The target was the MutR family positive transcriptional regulator from Streptococcus.

Target sequence: MLLNGFLASIECEEFTNAYYFKGVIKEHFYKENETYFRIVYLWAEGLLDSKQGRVKEGQKKMEDAVRIFEMLGCNKSAEYYRKTTDA

Starting minibinder sequence: SVEEEIEKLKRARDKFLAYKESGQKKEAKEALDAIRGYFGPLIFDLLLELADMEEEIEELPEEEREEREKEFEKRRKEVIKLVSLLEEISNQ

Predicted structure:
């Protein structure tokens, strides 16, 4: 739910809301430390960076997330996020 | 080493399960929280290191990749063992 709100805010370019969700997620997900959510969060941070003009940093984060999905054998997730990682 | 971290996680798992099976719910929760707090960030950092290694290998001339790919696969298998074990514990 929180991660979906973060992604939706970024995709809609509602950056005030995106930063609100980012703050809440950092506190909540870091405490629970779920690997899958950390990977998607990394990818989402990359998307946010890219839309904020930090294209190189954003692309690195998004590519790292996709590589991690591949390493874990999460191939459907890797395919989904790679298709969405267009420059 | 990642092998040492795997052994640490196995011991932490055993302690957590002992508390859980004996009905010591507070101690079990504290053990699980400690496990997640240490190993969650550790695993994520190890996965990022692997992603960097993979990227570096792709930048090498093809004739120079074989040795580095062997190192990568060895480390990847170790890290995947750690990930799988943590996920197993978290699903208890």
């Amino acid at each position: 739910m929180l991660l979906n709100g973060f992604l939706a805010s970024i995709e809609c370019e509602e950056f005030t809301n995106a930063y609100y969700f980012k703050g809440v997620i950092k506190e909540h997900f870091y405490k629970e430390n779920e690997t899958y959510f950390r990977i998607v969060y990394l990818w989402a941070e990359g998307l946010l960076d890219s839309k904020q003009g930090r294209v190189k940093e954003g692309q690195k984060k998004m590519e790292d997330a996709v590589r991690i999905f591949e390493m874990l054998g999460c191939n459907k997730s890797a395919e989904y996020y790679r298709k969405t990682t267009d420059a | 080493s990642v092998e040492e971290e795997i052994e640490k996680l196995k011991r932490a798992r055993d302690k957590f399960l002992a508390y859980k099976e004996s009905g010591q719910k507070k101690e079990a929760k504290e053990a699980l929280d400690a496990i997640r707090g240490y190993f969650g960030p550790l695993i994520f950092d190890l996965l990022l290191e692997l992603a960097d290694m993979e990227e570096e290998i792709e930048e090498l001339p093809e004739e120079e990749r074989e040795e580095r790919e062997k190192e990568f696969e060895k480390r990847r298998k170790e890290v995947i063992k750690l990930v799988s074990l943590l996920e197993e514990i978290s699903n208890q």

Every structure and binding outcome here was computed rather than measured in an experiment.

For the variant with asparagine in place of the binder's Ala51, binding was predicted to be worse. On helix 2, the alanine had rested against target Asp64 and Arg67. Asparagine hydrogen-bonded to Asp64 and reached target Met71, but binder Leu48 lost contact with Asp64, and binder Asp52 lost its salt bridge to target Lys60. Possibly the new bond did not repay the cost of stripping water from an amide. The starting design remained the running best.

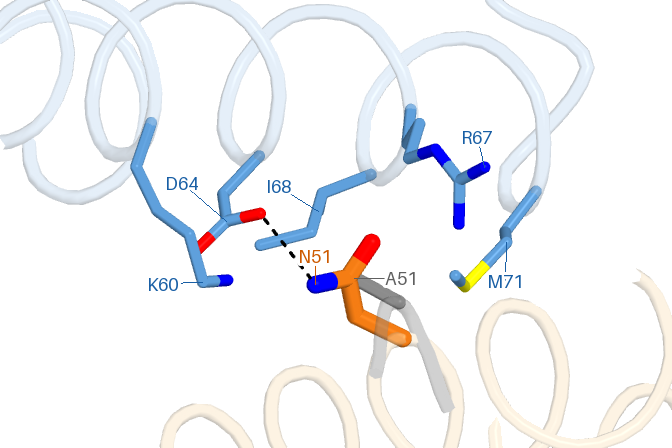
Asparagine (orange) in place of Ala51 (gray), with target Lys60, Asp64, Arg67, Ile68 and Met71 in blue. These views use one predicted model apiece and draw its polar contacts as dashes; the text counts only contacts that most of the models share.

Lysine in place of Phe44, together with histidine in place of Ile80, amounted to a large downgrade in predicted binding. Binder Phe44 had lain against target Arg38 and Leu42, while Ile80, on the binder's helix 3, only grazed target Met71 and Leu72. No reliable binding arrangement emerged. A positive charge near Arg38 was a plausible cause, although the two substitutions were not separated.

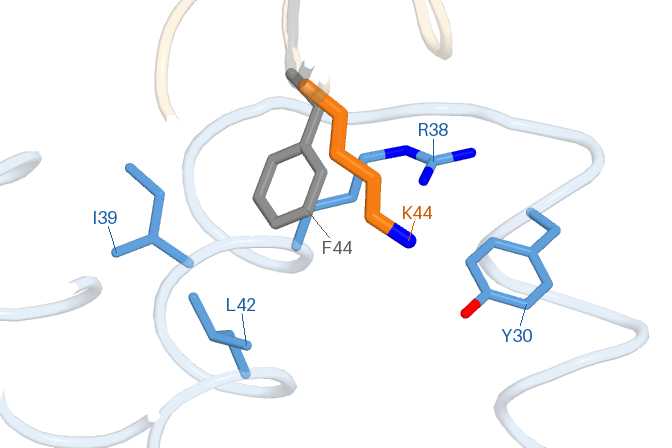
Lysine in place of Phe44, overlaid on the earlier design's pose, with target Tyr30, Arg38, Ile39 and Leu42.

Versus the running best, the variant with tyrosine in place of Glu58 was predicted to bind worse. This helix 2 glutamate had formed a salt bridge with target Arg67, whereas tyrosine found no lasting partner. Binder Glu54 also lost its bridge to that arginine. Binder Glu55 picked one up, apparently without making up the difference.

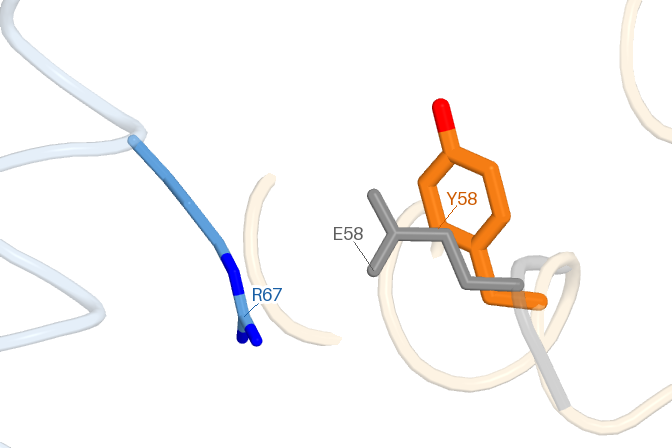
Tyrosine in place of Glu58, shown with target Arg67.

With alanine in place of Glu58, the modelled interface became weaker. The salt bridge to target Arg67 disappeared again, and binder Ala51 and Glu54 lost their hold on that residue too. Since both a large and a small uncharged replacement fell short, the negative charge was probably what mattered, and Glu58 stayed.

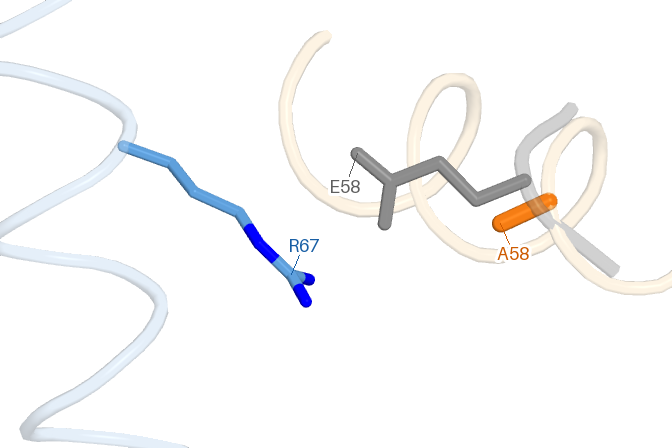
Alanine in place of Glu58, shown with target Arg67.

Introduced together, isoleucine in place of Leu50 and tyrosine in place of Phe72 severely compromised the predicted affinity. The original residues, on binder helices 2 and 3 respectively, had both touched target Met71. The variant could not be placed with confidence. Altered branching or an added hydroxyl may have spoiled the fit around that methionine, but neither could be singled out.

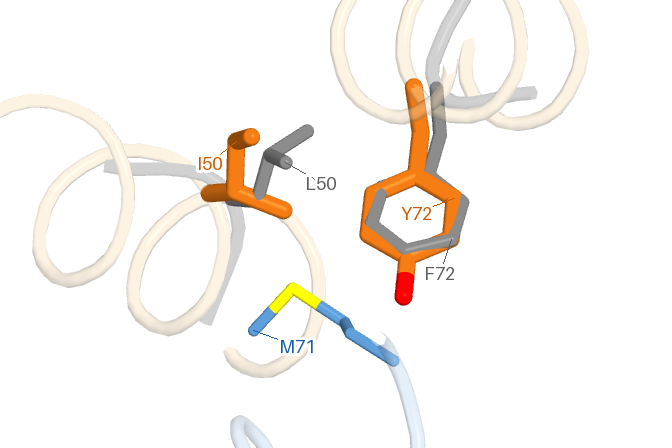
Isoleucine in place of Leu50 and tyrosine in place of Phe72, with target Met71.

Once valine was introduced in place of Ala51, the predicted interaction strengthened. Valine kept the contact with target Arg67 and exchanged Asp64 for the nonpolar Ile68 and Met71. Binder Glu54 also settled against Met71, and binder Arg76 hydrogen-bonded to its backbone. The bridge from binder Asp52 to target Lys60 vanished, just as it had with asparagine, so better hydrophobic packing was the likely difference between those variants. This became the running best.

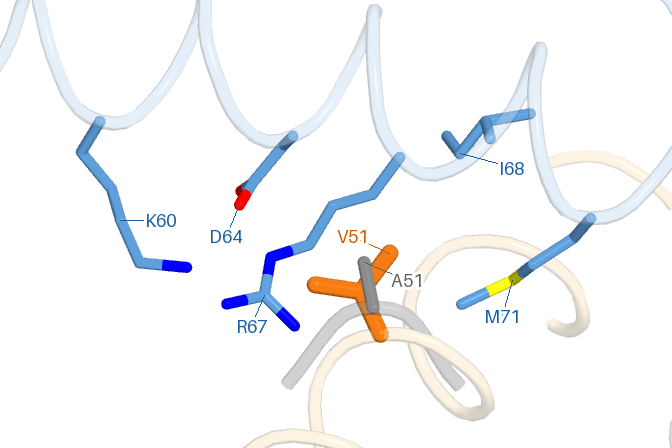
Valine in place of Ala51, with target Lys60, Asp64, Arg67, Ile68 and Met71.

For the variant with arginine in place of Phe44 and isoleucine in place of Leu47, computed binding was far worse. In the running best, Phe44 covered target Arg38, Ile39 and Leu42, and Leu47, a turn along the same helix, met target Ile68 and Leu72. No dependable complex was obtained. Repulsion from Arg38 would fit the earlier lysine result, though both variants carried a second substitution.

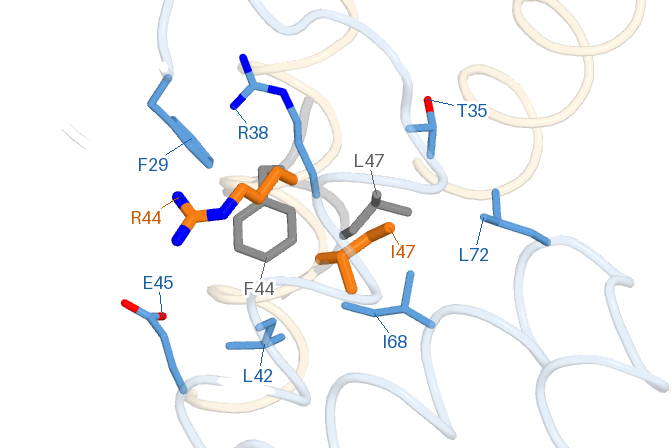
Arginine in place of Phe44 and isoleucine in place of Leu47, with target residues including Arg38, Leu42, Ile68 and Leu72.

Tyrosine in place of Phe44 counted as a downgrade to predicted binding. The ring still lay against target Arg38 but lost Ile39 and Leu42, and a contact gained between binder Val83 and target Leu72 did not compensate. Tyrosine differs only by a hydroxyl, which suggested that this largely nonpolar patch accommodated the extra polar group poorly.

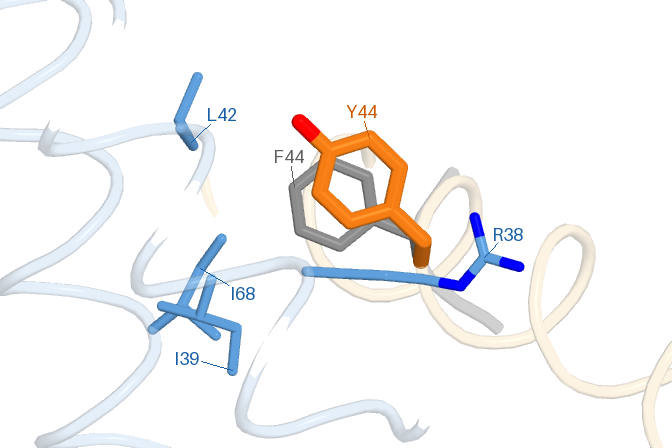
Tyrosine in place of Phe44, with target Arg38, Ile39, Leu42 and Ile68.

Versus the running best, a variant with methionine in place of Phe44 and glutamine in place of Glu54 was expected to bind better. The flexible, nonpolar methionine retained target Arg38 and Ile39, though not Leu42. Glutamine turned the salt bridge with target Arg67 into a hydrogen bond and stayed against Met71. Binder Leu48 gained contact with target Asp64 and Ile68, as did binder Val83 with target Thr35. Either substitution could have been responsible, and both were carried forward alongside Val51.

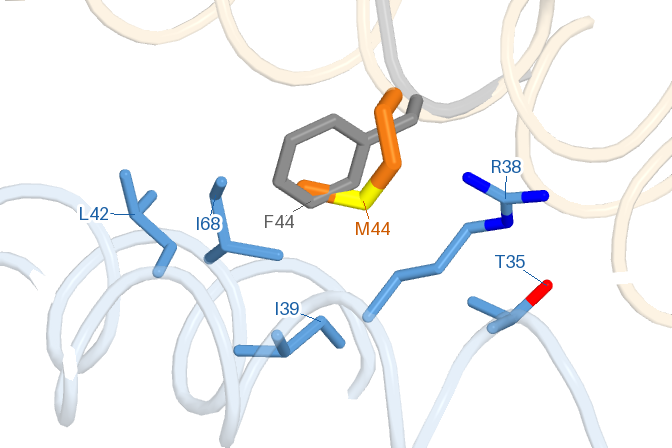
Methionine in place of Phe44, with target Thr35, Arg38, Ile39, Leu42 and Ile68.

With valine in place of Arg36 and lysine in place of Glu59, the modelled interface became neither clearly stronger nor weaker. Arg36, on binder helix 2, had hydrogen-bonded to the backbone of target Tyr30 and leaned on Tyr30 and Glu34. Valine touched target Lys31 instead. Binder position 59 had no persistent partner with either charge, which probably explained its tolerance. Neither substitution was kept.

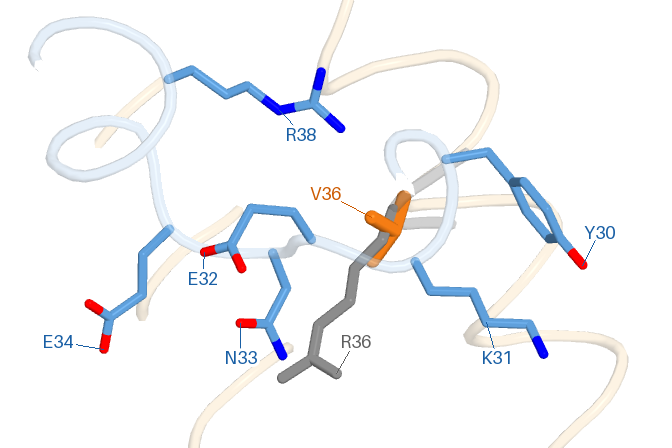
Valine in place of Arg36, with target Tyr30 through Glu34 and Arg38.

Introduced into the binder, phenylalanine in place of Arg36 roughly conserved the predicted affinity. The ring gave up target Tyr30 and lay against Lys31 and Glu34, while binder Asp33 gained a salt bridge to Lys31. Quite different side chains seemed able to trade contacts here to little net effect, and the arginine stayed.

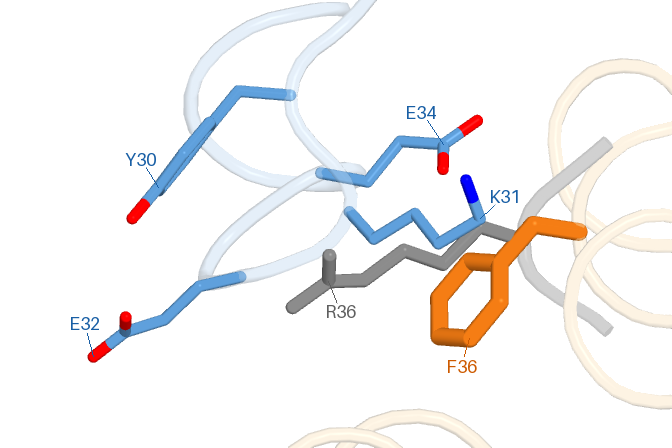
Phenylalanine in place of Arg36, with target Tyr30, Lys31, Glu32 and Glu34.

Once alanine was put in place of Gly37, the computed interaction persisted essentially unaltered. This helix 2 glycine had only brushed target Tyr30, and alanine made no consistent contact. Alanine generally suits a helix better than glycine does, but no benefit showed here, and it was not adopted.

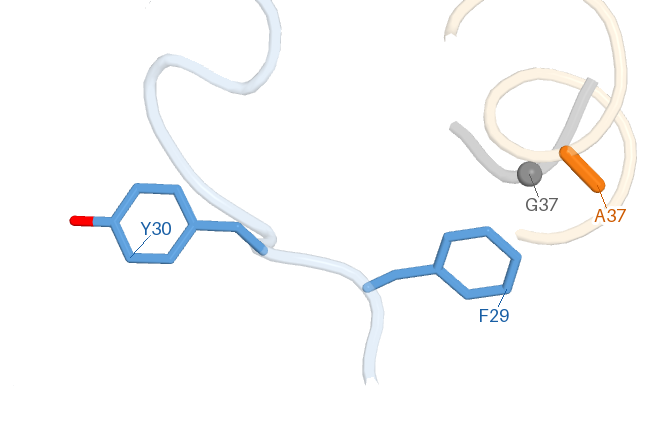
Alanine in place of Gly37, with target Phe29 and Tyr30.

For the variant with alanine in place of Ile43 and tryptophan in place of Glu58, predicted binding was far worse. The binder docked differently: position 43 skimmed target Ile68 instead of Thr35, and position 58 left target Arg67 to lie against target Asp49, Arg54 and Glu57. Losing the salt bridge fitted the earlier Glu58 results, but trimming the isoleucine may also have disturbed the binder's own packing.

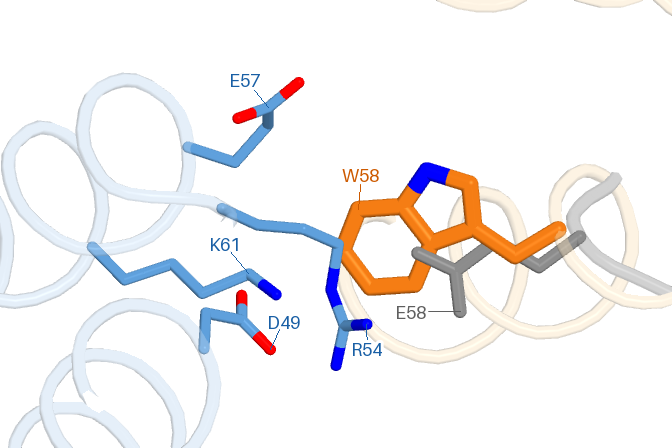
Tryptophan in place of Glu58, with the old binder overlaid on the new pose and target Asp49, Arg54, Glu57 and Lys61 drawn.

Glutamine in place of Glu87 was effectively a neutral substitution for predicted binding. This helix 3 position went from a glancing contact with target Asn33 to one with Glu34, and binder Arg36 picked up Asn33. It seemed too peripheral for its charge to matter much, and the running best was unchanged.

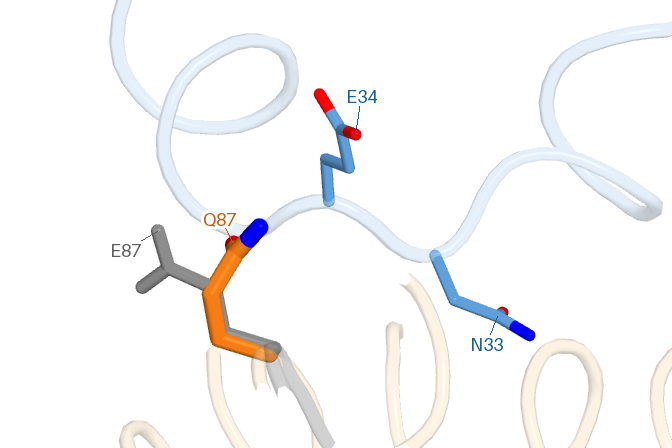
Glutamine in place of Glu87, with target Asn33 and Glu34.

Versus the running best, asparagine in place of Val83 gave better predicted binding. From helix 3, valine had simply rested against target Thr35. Asparagine preserved that contact and added a hydrogen bond to the threonine, while binder Pro41 came against target Tyr30. Giving a polar target residue a polar partner was the likely benefit, and Asn83 joined the running best.

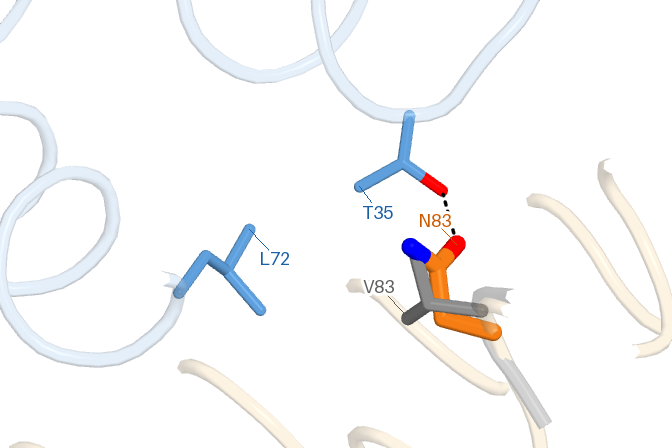
Asparagine in place of Val83, with target Thr35 and Leu72.

With asparagine in place of Leu47 and methionine in place of Glu55, the computed interface became weaker. Asparagine kept target Ile68 but lost Leu72. Methionine only grazed target Arg67, giving up the glutamate's salt bridge to target Lys60 while also removing a negative charge near target Asp64. Binder Val51 slipped off Ile68 as well. The cost could have come from poorer hydrophobic packing, the lost bridge or both.

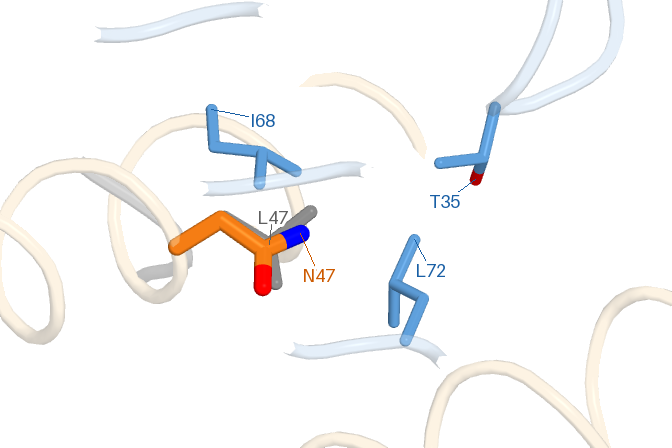
Asparagine in place of Leu47, with target Thr35, Ile68 and Leu72.

Introduced as a pair, alanine in place of Val51 and leucine in place of Asn83 compromised the expected affinity. Alanine withdrew from target Ile68 and Met71, and leucine reached target Leu72 but could not replace the hydrogen bond to Thr35. Binder Gln54 lost packing too, although binder Asp52 regained its bridge to target Lys60. The result was consistent with undoing two earlier gains, in unknown proportions.

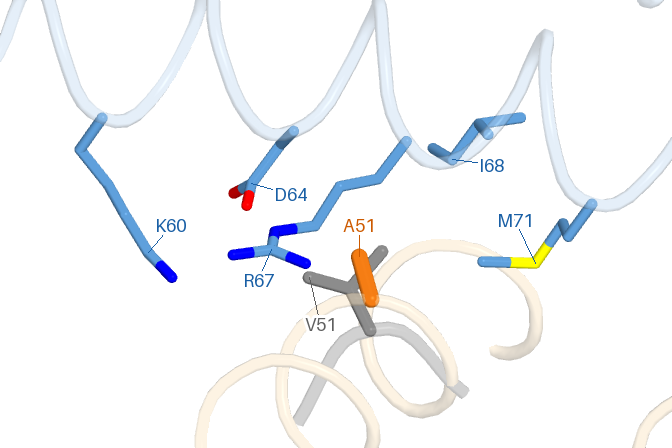
Alanine in place of Val51, with target Lys60, Asp64, Arg67, Ile68 and Met71.

Once arginine was introduced in place of Leu47, the predicted interaction weakened sharply. The leucine had sat against target Ile68 and Leu72, and with arginine there the binder had no trustworthy docked position. As this substitution came alone, it suggested that the hydrophobic patch could not accept a long, charged side chain.

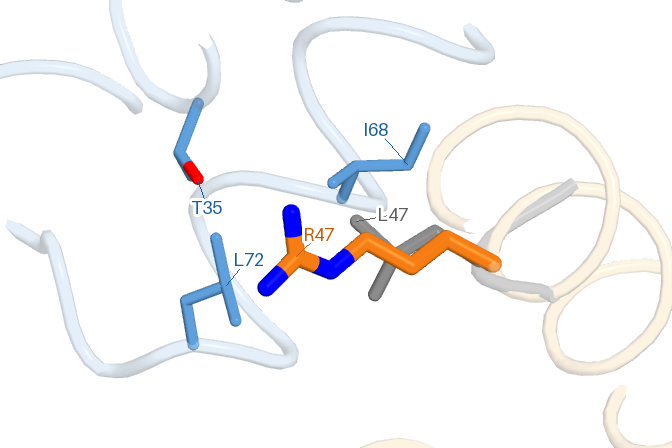
Arginine in place of Leu47, with target Thr35, Ile68 and Leu72.

For the variant with tyrosine in place of Leu47, modelled binding was worse. Tyrosine held on to target Ile68 and Leu72 and even reached Thr35. However, binder Val51 lost target Ile68, and binder Gln54 no longer nestled against target Arg67 and Met71. The larger ring may have made its own contacts at its neighbours' expense.

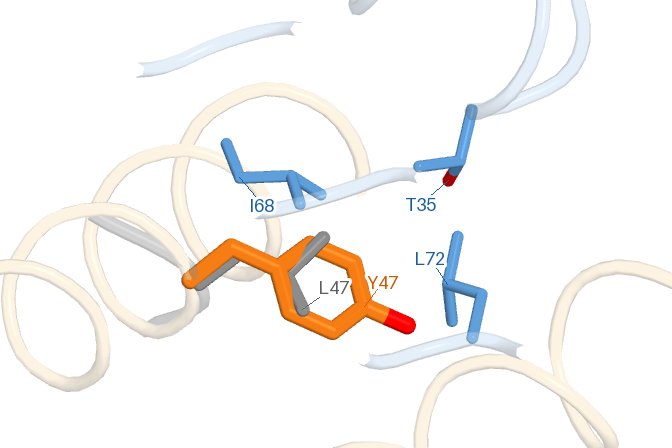
Tyrosine in place of Leu47, with target Thr35, Ile68 and Leu72.

The best design overall carried methionine in place of Phe44, valine in place of Ala51, glutamine in place of Glu54 and asparagine in place of Val83. It was predicted to bind far better than the starting design, and its interface was modelled with confidence.

Final sequence: SVEEEIEKLKRARDKFLAYKESGQKKEAKEALDAIRGYFGPLIMDLLLELVDMQEEIEELPEEEREEREKEFEKRRKEVIKLNSLLEEISNQ

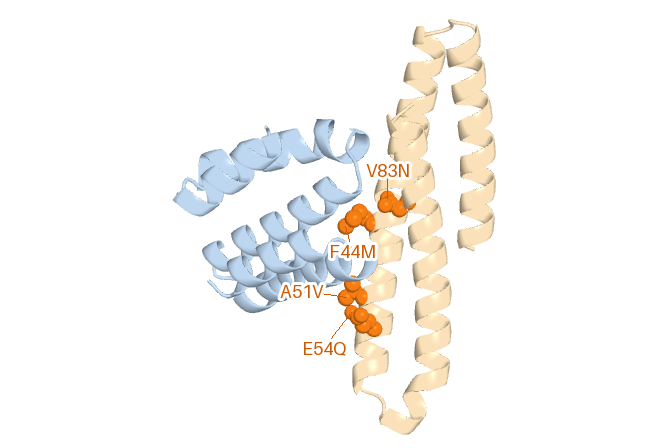
The whole final complex, with the target in pale blue, the binder in pale orange and the side chains that differ from the start as orange spheres.

Against this target, the predictions favored a binder whose helix 2 covered target Ile68, Met71 and Leu72 with moderately sized nonpolar side chains. That meant leucine at binder position 47 and valine at 51, with Leu48, Leu50 and helix 3's Phe72 and Ile80 around them. At binder position 44 they favored a nonpolar residue against target Arg38 and Ile39, with methionine doing best when paired with glutamine at binder position 54. Around this core, they favored glutamate at 58 for target Arg67 and asparagine at 83 as a hydrogen-bond partner for target Thr35. Binder Glu55 bridged to target Lys60, though its contribution was never isolated.

The changes to avoid, on these predictions, were charge or aromatic bulk at binder position 47, tyrosine at 44, asparagine or a return to alanine at 51, and loss of the acid at 58. Positive charge at 44, asparagine at 47 and changes to Leu50 and Phe72 also looked risky, but only on the evidence of paired substitutions. The substitutions tried at binder positions 36, 37, 59 and 87 made little predicted difference.